# Editing a minibinder against a WYL domain-containing protein

The target was a WYL domain-containing protein from *Paenibacillus*.

Target sequence: MIQNYIGRTVQIIYNDRNRKISIRTIEVRAVRDSKVKAFCLDANAPRTFNIEQIIDVELVKQRAG

Starting binder sequence: MNKYVLLLMDLIAMIKRFVATEPDIEEAKRRYKNQANFIKQAFRDAKEALKDEPKYLRQALALEKEFEAYMKEAEAYLASQ

Predicted complex (target, then binder):
């Protein structure tokens, strides 16, 4: 599922530890061993996400400027 | 806008979009059930975080009413498919 978005910018609904729900905007770079390597636009930094904690994924629409 | 209120609005919008657009009904039912459960948790977290901010707490409570109404509509729609 998320592997179909490699090279794309998506929003994920993410269940952080202690059941804190958030939405993260990420550029998906690689998917391996149940982990997603991405650049997190919200943090402006690389991040690794656990696939089991990704509740859902949606492509980011291009914004009118 | 308050970050918790924005999160709740975005979560409601996301669940509405995927239910409206997912062509595989069994996948829509499964994703709906899972997302709805986590959105309920997000409301519990937001209300606790906003307990001392009455303006934003009222906004979260209004969104919760909207989501409860939506859940009834979505579940009826999915059952009819």
């Amino acid at each position: 599922m998320i592997q179909n978005y490699i090279g794309r910018t998506v929003q994920i609904i993410y269940n952080d530890r202690n059941r804190k729900i958030s939405i993260r905007t990420i550029e998906v770079r690689a998917v391996r061993d149940s982990k997603v390597k991405a650049f997190c636009l919200d943090a402006n930094a690389p991040r690794t996400f656990n696939i089991e904690q990704i509740i859902d994924v949606e492509l980011v629409k291009q914004r009118a400027g | 806008m308050n970050k918790y209120v924005l999160l709740l609005m975005d979560l409601i919008a996301m669940i509405k979009r995927f239910v409206a657009t997912e062509p595989d009904i069994e996948e829509a039912k499964r994703r709906y059930k899972n997302q709805a459960n986590f959105i309920k948790q997000a409301f519990r977290d937001a209300k606790e975080a906003l307990k001392d901010e009455p303006k934003y707490l009222r906004q979260a409570l209004a969104l919760e009413k909207e989501f409860e109404a939506y859940m009834k509509e979505a579940e009826a729609y999915l059952a009819s498919q």

All structures and binding outcomes described here came from computation, not from measurement.

## Candidate 1: p.Asn34Tyr

Replacing Asn34 in the binder's second helix with tyrosine caused a large predicted loss. The asparagine had only grazed target Ile55, and with tyrosine the binder could not be placed reliably on the target. The ring may have been too bulky for this spot. The starting design remained the baseline.

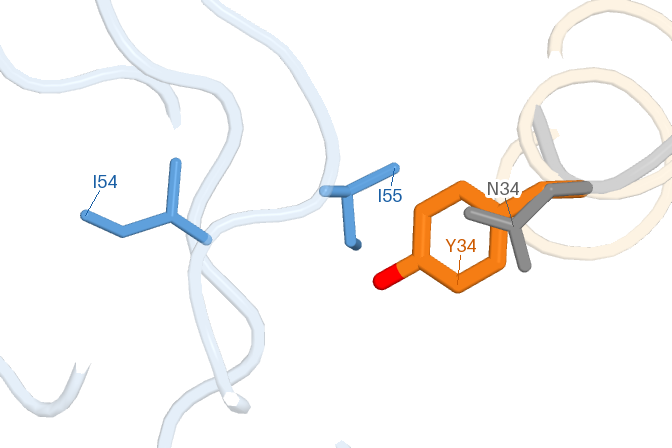
The p.Asn34Tyr variant overlaid on the baseline pose, with the old side chain in gray, the new one in orange, and target Ile54 and Ile55 in blue. Dashes in these pictures mark polar contacts in a single prediction; the text counts only contacts that most of the models share.

## Candidate 2: p.Met14Trp

Predicted affinity rose when Met14, in the binder's first helix, became tryptophan. Methionine had rested against target Ile13 and Ile23. Tryptophan kept both, extended to target Gln11, Ile12, Asp56, Val57 and Glu58, and formed a hydrogen bond to Asp56. Its broad ring with a polar NH probably suited a surface where hydrophobic and acidic residues meet. This candidate became the baseline.

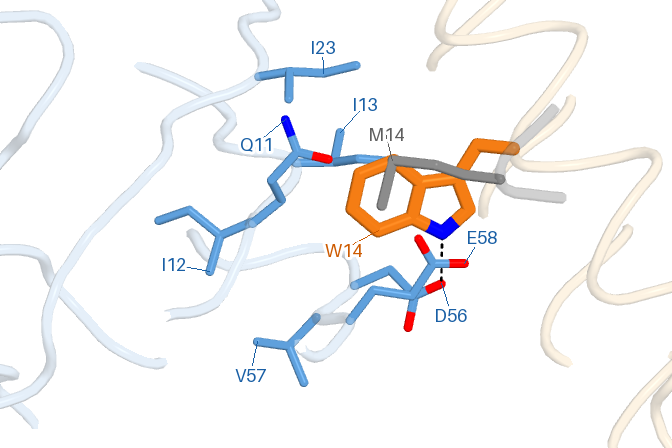
The p.Met14Trp edit with target Gln11, Ile12, Ile13, Ile23, Asp56, Val57 and Glu58.

## Candidate 3: p.Phe38Glu

Glutamate in place of the binder's Phe38, on helix 2, was predicted to impair binding severely. Phenylalanine had covered target Asn15, Ile21 and Ile55, whereas the variant had no dependable bound structure. A likely reason was the cost of burying a charge against isoleucines, which cannot replace the water it loses. The edit was dropped.

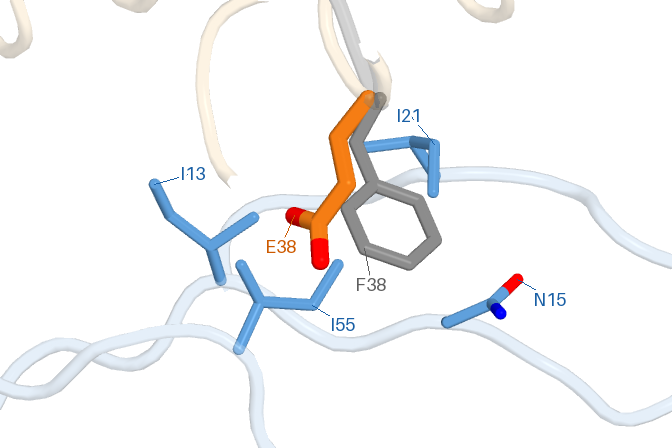
The p.Phe38Glu variant laid onto the baseline pose beside target Ile13, Asn15, Ile21 and Ile55.

## Candidate 4: p.Arg17Ala + p.Phe38Val

A binder with alanine for Arg17 in helix 1 and valine for Phe38 in helix 2 was predicted to bind far worse. Arg17 had made a salt bridge with target Glu58, and Phe38 had lain against target Asn15, Ile21 and Ile55. No convincing complex emerged. The missing charge could have mattered, as could valine's poor fit in helices, but the effects could not be separated. Neither edit was kept.

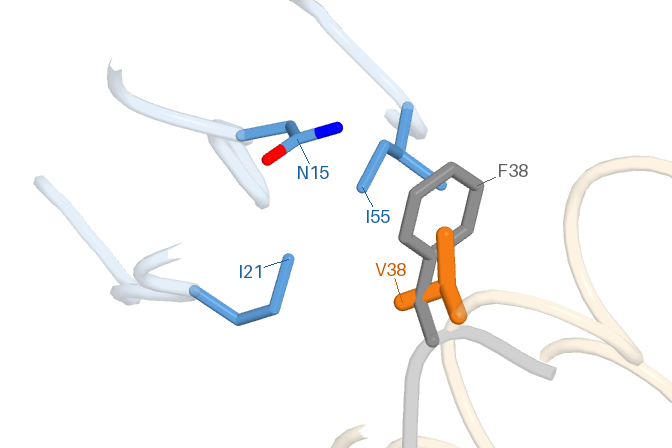
The p.Phe38Val edit with target Asn15, Ile21 and Ile55.

## Candidate 5: p.Leu11Ile

Swapping Leu11 for isoleucine in binder helix 1 reduced predicted binding. Leucine had reached target Ile13, Ile21 and Ile23, but isoleucine retained only Ile23. The two side chains have the same atoms, yet isoleucine branches closer to the backbone, which apparently left it less able to span this hydrophobic patch. Leucine stayed.

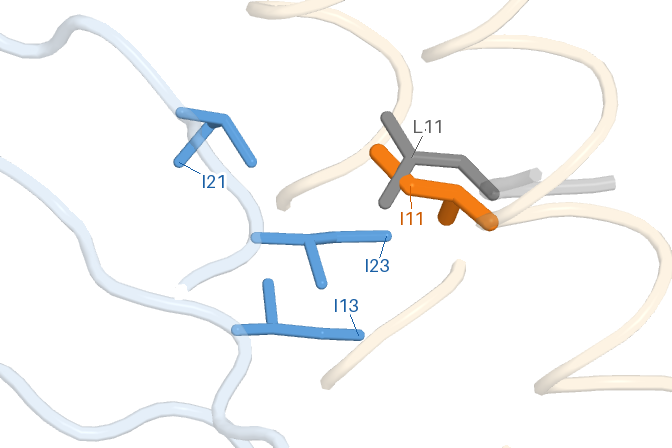
The p.Leu11Ile edit beside target Ile13, Ile21 and Ile23.

## Candidate 6: p.Asp10Arg

Predicted affinity fell sharply with arginine in place of Asp10 in binder helix 1. Aspartate had made only glancing contact with target Ile23, and the variant's position on the target was uncertain. That faint contact did not explain the loss, although added length or reversed charge might have contributed. The baseline kept aspartate.

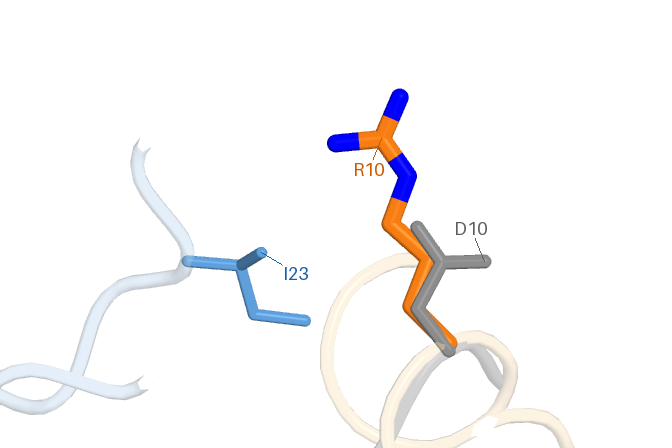
The p.Asp10Arg edit near target Ile23.

## Candidate 7: p.Arg31Asn + p.Phe38Val

Changing Arg31 to asparagine and Phe38 to valine, both in binder helix 2, brought a large predicted loss. The pair removed the arginine that formed a salt bridge with target Asp56 and the ring that covered target Asn15, Ile21 and Ile55. No reliable binding arrangement remained, and both edits were discarded. Valine had now appeared in two steep losses, each time alongside a lost salt bridge, so its own share was unclear.

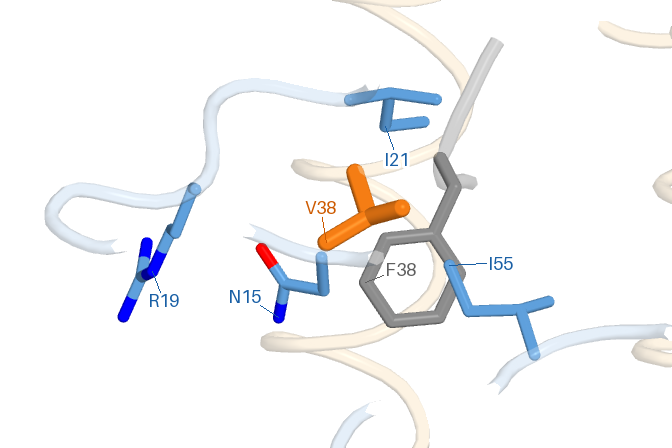
The p.Phe38Val edit with target Asn15, Arg19, Ile21 and Ile55.

## Candidate 8: p.Phe38Ala + p.Gln41Leu

Alanine for Phe38 and leucine for Gln41, about a turn apart on binder helix 2, together gave a predicted gain. Alanine still touched target Ile21 and Ile55 but gave up Asn15. Leucine settled against target Ile21, whereas glutamine had only brushed target Arg19. Binder Asp45 also gained contact with target Lys20.

The pair may have shared out the hydrophobic coverage of Ile21 more favorably, though neither edit could be credited alone. An aromatic ring at position 38 was evidently dispensable in this setting. Both edits entered the baseline.

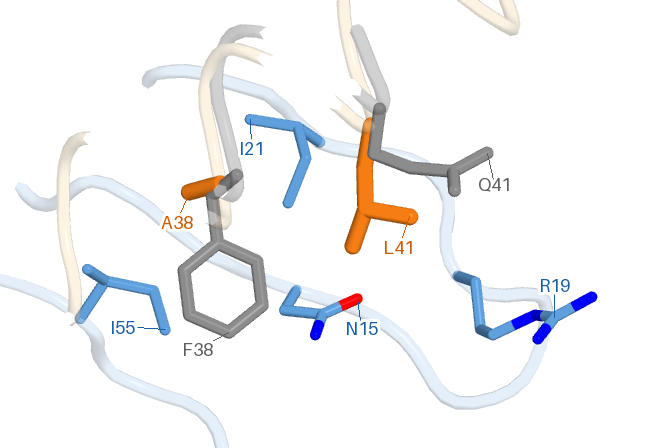
The p.Phe38Ala + p.Gln41Leu edits with target Asn15, Arg19, Ile21 and Ile55.

## Candidate 9: p.Glu73Ser

Predicted binding was essentially unchanged when Glu73 in binder helix 3 became serine. Neither residue made lasting contact with the target, which fitted the neutral result. Elsewhere, binder Arg44 came near the similarly charged target Arg19, and binder Asp45 lost touch with target Lys20, with little net effect. The edit was not carried forward.

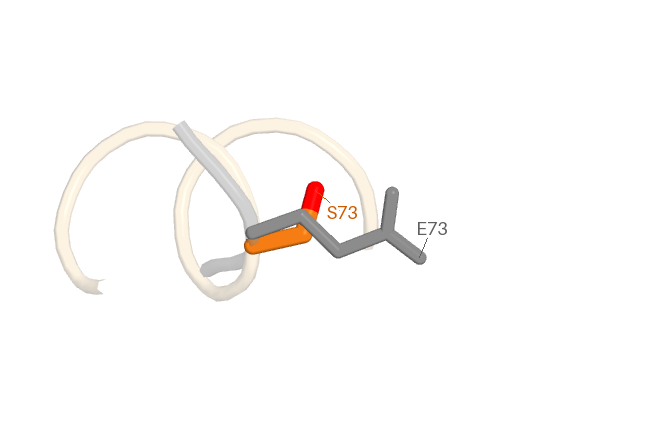
The p.Glu73Ser edit, with no target residue close enough to draw.

## Candidate 10: p.Asn34His + p.Gln35Tyr

Histidine for Asn34 and tyrosine for Gln35, neighbors on binder helix 2, greatly reduced predicted binding. Histidine skimmed target Ile55 much as asparagine had. Tyrosine preserved glutamine's contact and hydrogen bond with target Asp56 and added target Ile13 and Ile55, while binder Asp45 lost its contact with target Lys20.

These contacts did not account for so large a loss, a reminder that touching more of the target need not improve a design. The baseline stood.

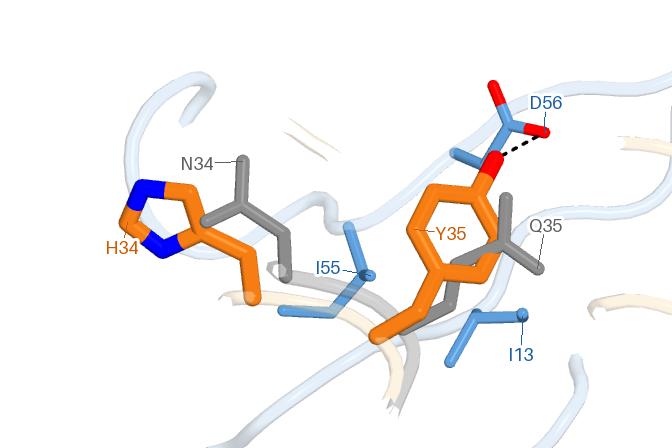
The p.Asn34His + p.Gln35Tyr edits beside target Ile13, Ile55 and Asp56.

## Candidate 11: p.Leu7Phe + p.Arg17Glu

With Leu7 changed to phenylalanine and Arg17 to glutamate in binder helix 1, predicted affinity fell steeply. Leucine had sat against target Ser22 and Ile23, and arginine had paired with target Glu58. The variant could not be modelled in a trustworthy bound position. Repulsion between the two glutamates was a plausible cause, but the larger ring might also have fitted poorly. Both edits were set aside.

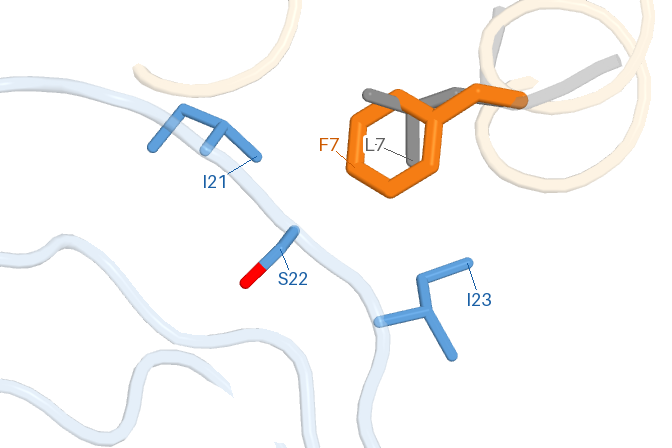
The p.Leu7Phe edit superimposed on the baseline pose, with target Ile21, Ser22 and Ile23.

## Candidate 12: p.Trp14Arg

Arginine in place of Trp14 in binder helix 1 left predicted binding about the same. Tryptophan's broad footprint gave way to salt bridges with target Asp56 and Glu58, a hydrogen bond to target Gln11 and continued contact with target Ile13. Binder Arg31 and Asp45 gained hydrogen bonds to the target backbone at Val57 and Ile21, respectively. Meanwhile, binder Leu11 lost target Ile21, and binder Gln35 lost its hydrogen bond to target Asp56.

Polar interactions seemed to make up for the lost packing. With no clear advantage for arginine, tryptophan remained.

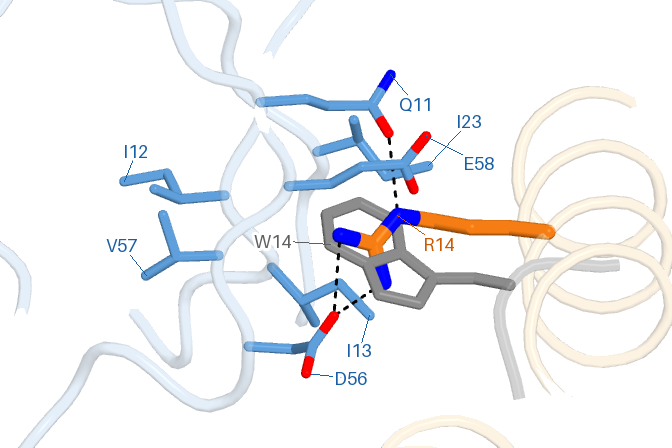
The p.Trp14Arg edit with target Gln11, Ile12, Ile13, Ile23, Asp56, Val57 and Glu58.

## Candidate 13: p.Leu41Met

Exchanging Leu41 for methionine in binder helix 2 produced no clear predicted gain or loss. Methionine kept leucine's contact with target Ile21 and also reached target Arg19, while binder Arg44 drew close to that same positive residue. Either hydrophobic side chain appeared able to cover Ile21, and the baseline retained leucine.

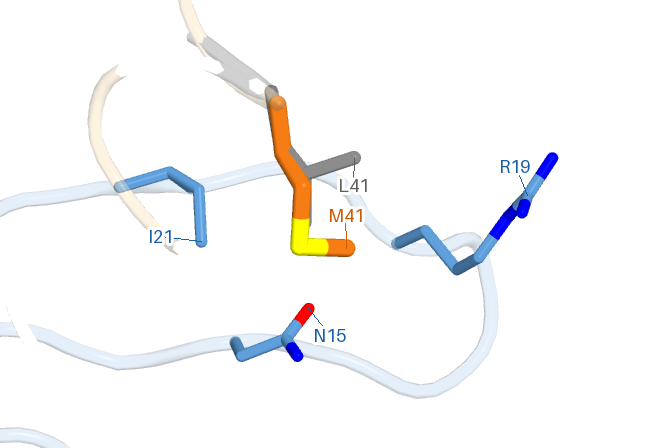
The p.Leu41Met edit near target Asn15, Arg19 and Ile21.

## Candidate 14: p.Gln59Ile

The binder was predicted to bind far worse with isoleucine replacing Gln59 in helix 3. Glutamine had no persistent contact with the target, yet the variant lacked a well-defined bound position. The contacts offered no explanation, though an indirect effect on the binder's fold was possible. The edit was rejected.

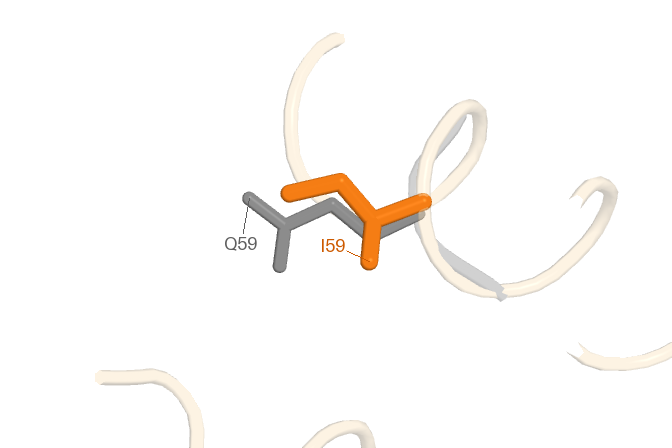
The p.Gln59Ile variant laid onto the baseline pose, with no target residue near enough to show.

## Candidate 15: p.Gln35Ile

Predicted binding improved when Gln35 in binder helix 2 became isoleucine. The new side chain stayed against target Asp56 but could not make glutamine's hydrogen bond to it, and binder Asp45 lost contact with target Lys20. The contacts alone did not explain the gain. Perhaps a compact hydrophobic residue near the target's isoleucines was worth more than a hydrogen bond that had to compete with water. The edit joined the baseline.

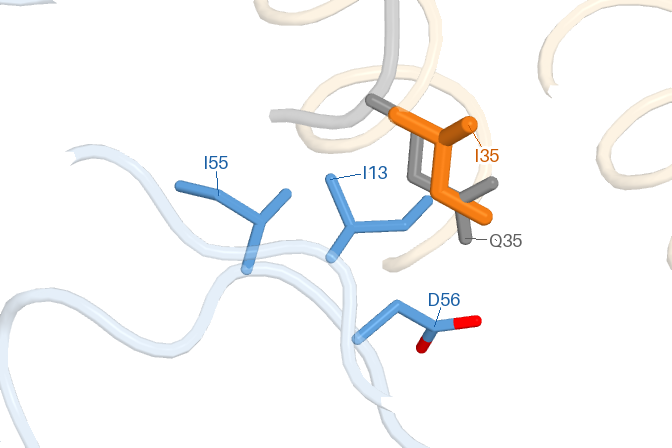
The p.Gln35Ile edit with target Ile13, Ile55 and Asp56.

## Candidate 16: p.Asp10Trp

Tryptophan in place of Asp10 in binder helix 1 was predicted to impair binding. It made fuller contact with target Ile23 than aspartate had, to no benefit. Together with the earlier arginine result, this suggested that large side chains were unwelcome here, although both edits also removed a negative charge. Aspartate was retained.

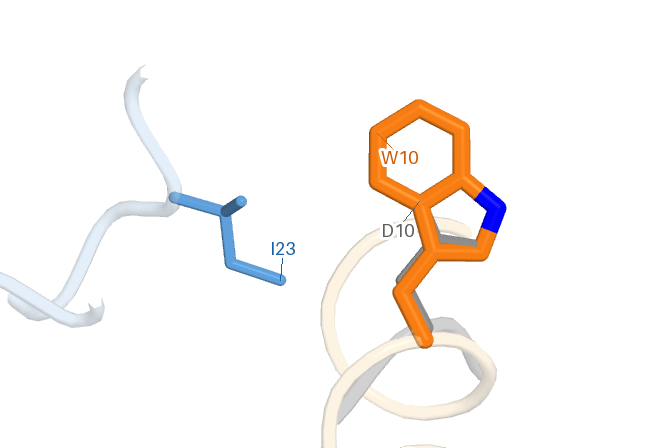
The p.Asp10Trp edit beside target Ile23.

## Candidate 17: p.Arg17Glu + p.Leu41Lys

A large predicted loss followed the change of Arg17 to glutamate in binder helix 1 and Leu41 to lysine in helix 2. The old residues had supplied a salt bridge to target Glu58 and hydrophobic contact with target Ile21, and the variant yielded no credible complex. Either edit could have introduced repulsion, glutamate with target Glu58 or lysine with target Arg19 and Lys20. Neither was kept.

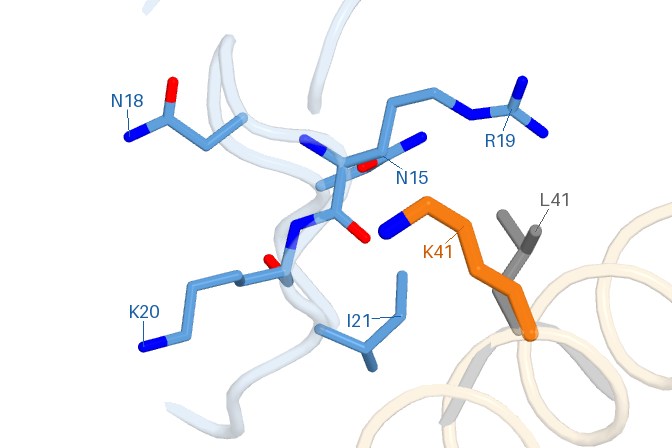
The p.Leu41Lys edit overlaid on the baseline pose, with target Asn15, Asn18, Arg19, Lys20 and Ile21.

## Candidate 18: p.Phe18Gln + p.Asp45Asn

Glutamine for Phe18 in binder helix 1 and asparagine for Asp45 in helix 2 were together predicted to improve binding. Phenylalanine had made no consistent target contact, whereas glutamine touched target Glu58 and formed a hydrogen bond with it. Aspartate had only skirted target Arg19 and Lys20, but asparagine lay against Lys20 and hydrogen-bonded to the target backbone at Arg19 and Ile21. Binder Leu41 also gained contact with target Arg19.

Amides can both donate and accept hydrogen bonds, which probably suited both sites, though the two contributions could not be separated. This candidate became the baseline.

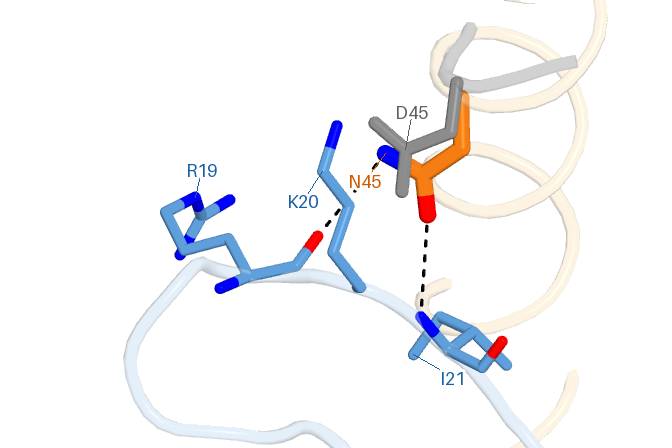
The p.Asp45Asn edit with target Arg19, Lys20 and Ile21.

## Candidate 19: p.Asp10Asn + p.Ala69Ser

Predicted affinity held roughly steady with asparagine for Asp10 in binder helix 1 and serine for Ala69 in helix 3. Asparagine grazed target Ile23 just as aspartate had, and position 69 had no regular target contact in either form. Unless the edits offset each other, size seemed to matter more than charge at position 10. Neither was adopted.

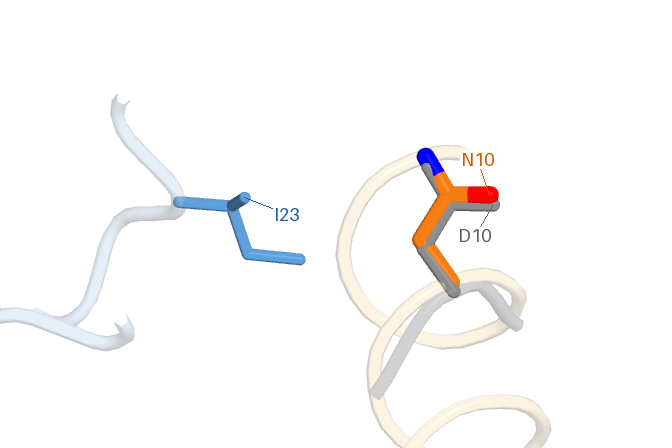
The p.Asp10Asn edit near target Ile23.

## The best design and what the predictions favored

Candidate 18 ranked best overall and was predicted to bind far better than the starting design. It carried p.Met14Trp + p.Phe18Gln + p.Gln35Ile + p.Phe38Ala + p.Gln41Leu + p.Asp45Asn, and its interface was modelled with confidence.

Final binder sequence: MNKYVLLLMDLIAWIKRQVATEPDIEEAKRRYKNIANAIKLAFRNAKEALKDEPKYLRQALALEKEFEAYMKEAEAYLASQ

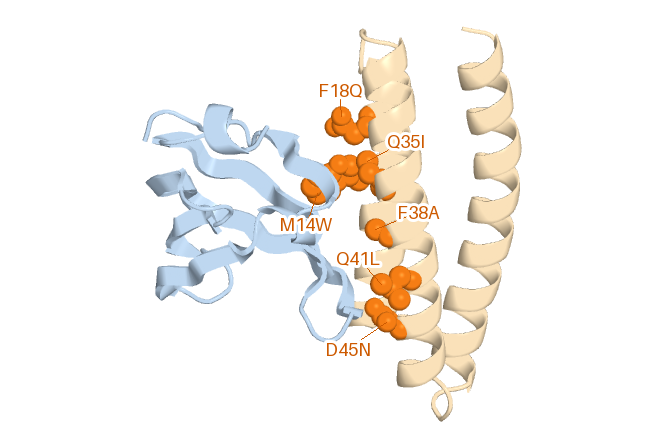
The whole final complex, with the target in pale blue, the binder in pale orange and the side chains that differ from the start as orange spheres.

The predictions favored hydrophobic coverage of Ile13, Ile21, Ile23 and Ile55 on the target's strands. The binder supplied it through Leu7, Leu11 and Trp14 on helix 1, and Ile35, Ala38, Leu41 and Ala42 on helix 2. Position 11 preferred leucine to isoleucine, while position 41 accepted leucine or methionine. Position 14 did best with tryptophan or arginine, both able to touch target Ile13 and engage the nearby acidic residues.

Around that center, the predictions favored complementary polar groups. Binder Arg17 and Gln18 engaged target Glu58, binder Arg31 paired with target Asp56, and binder Asn45 bonded to the target backbone at Arg19 and Ile21.

Single edits argued against bulky residues at binder position 10, tyrosine at 34, a negative charge at 38 and isoleucine at 59. Valine at 38, phenylalanine at 7, lysine at 41, histidine at 34 and tyrosine at 35 were suspect, but appeared only in paired edits. The same caveat applied to replacing Arg17 or Arg31, yet every candidate that did so suffered a large predicted loss, so the predictions favored keeping both salt bridges.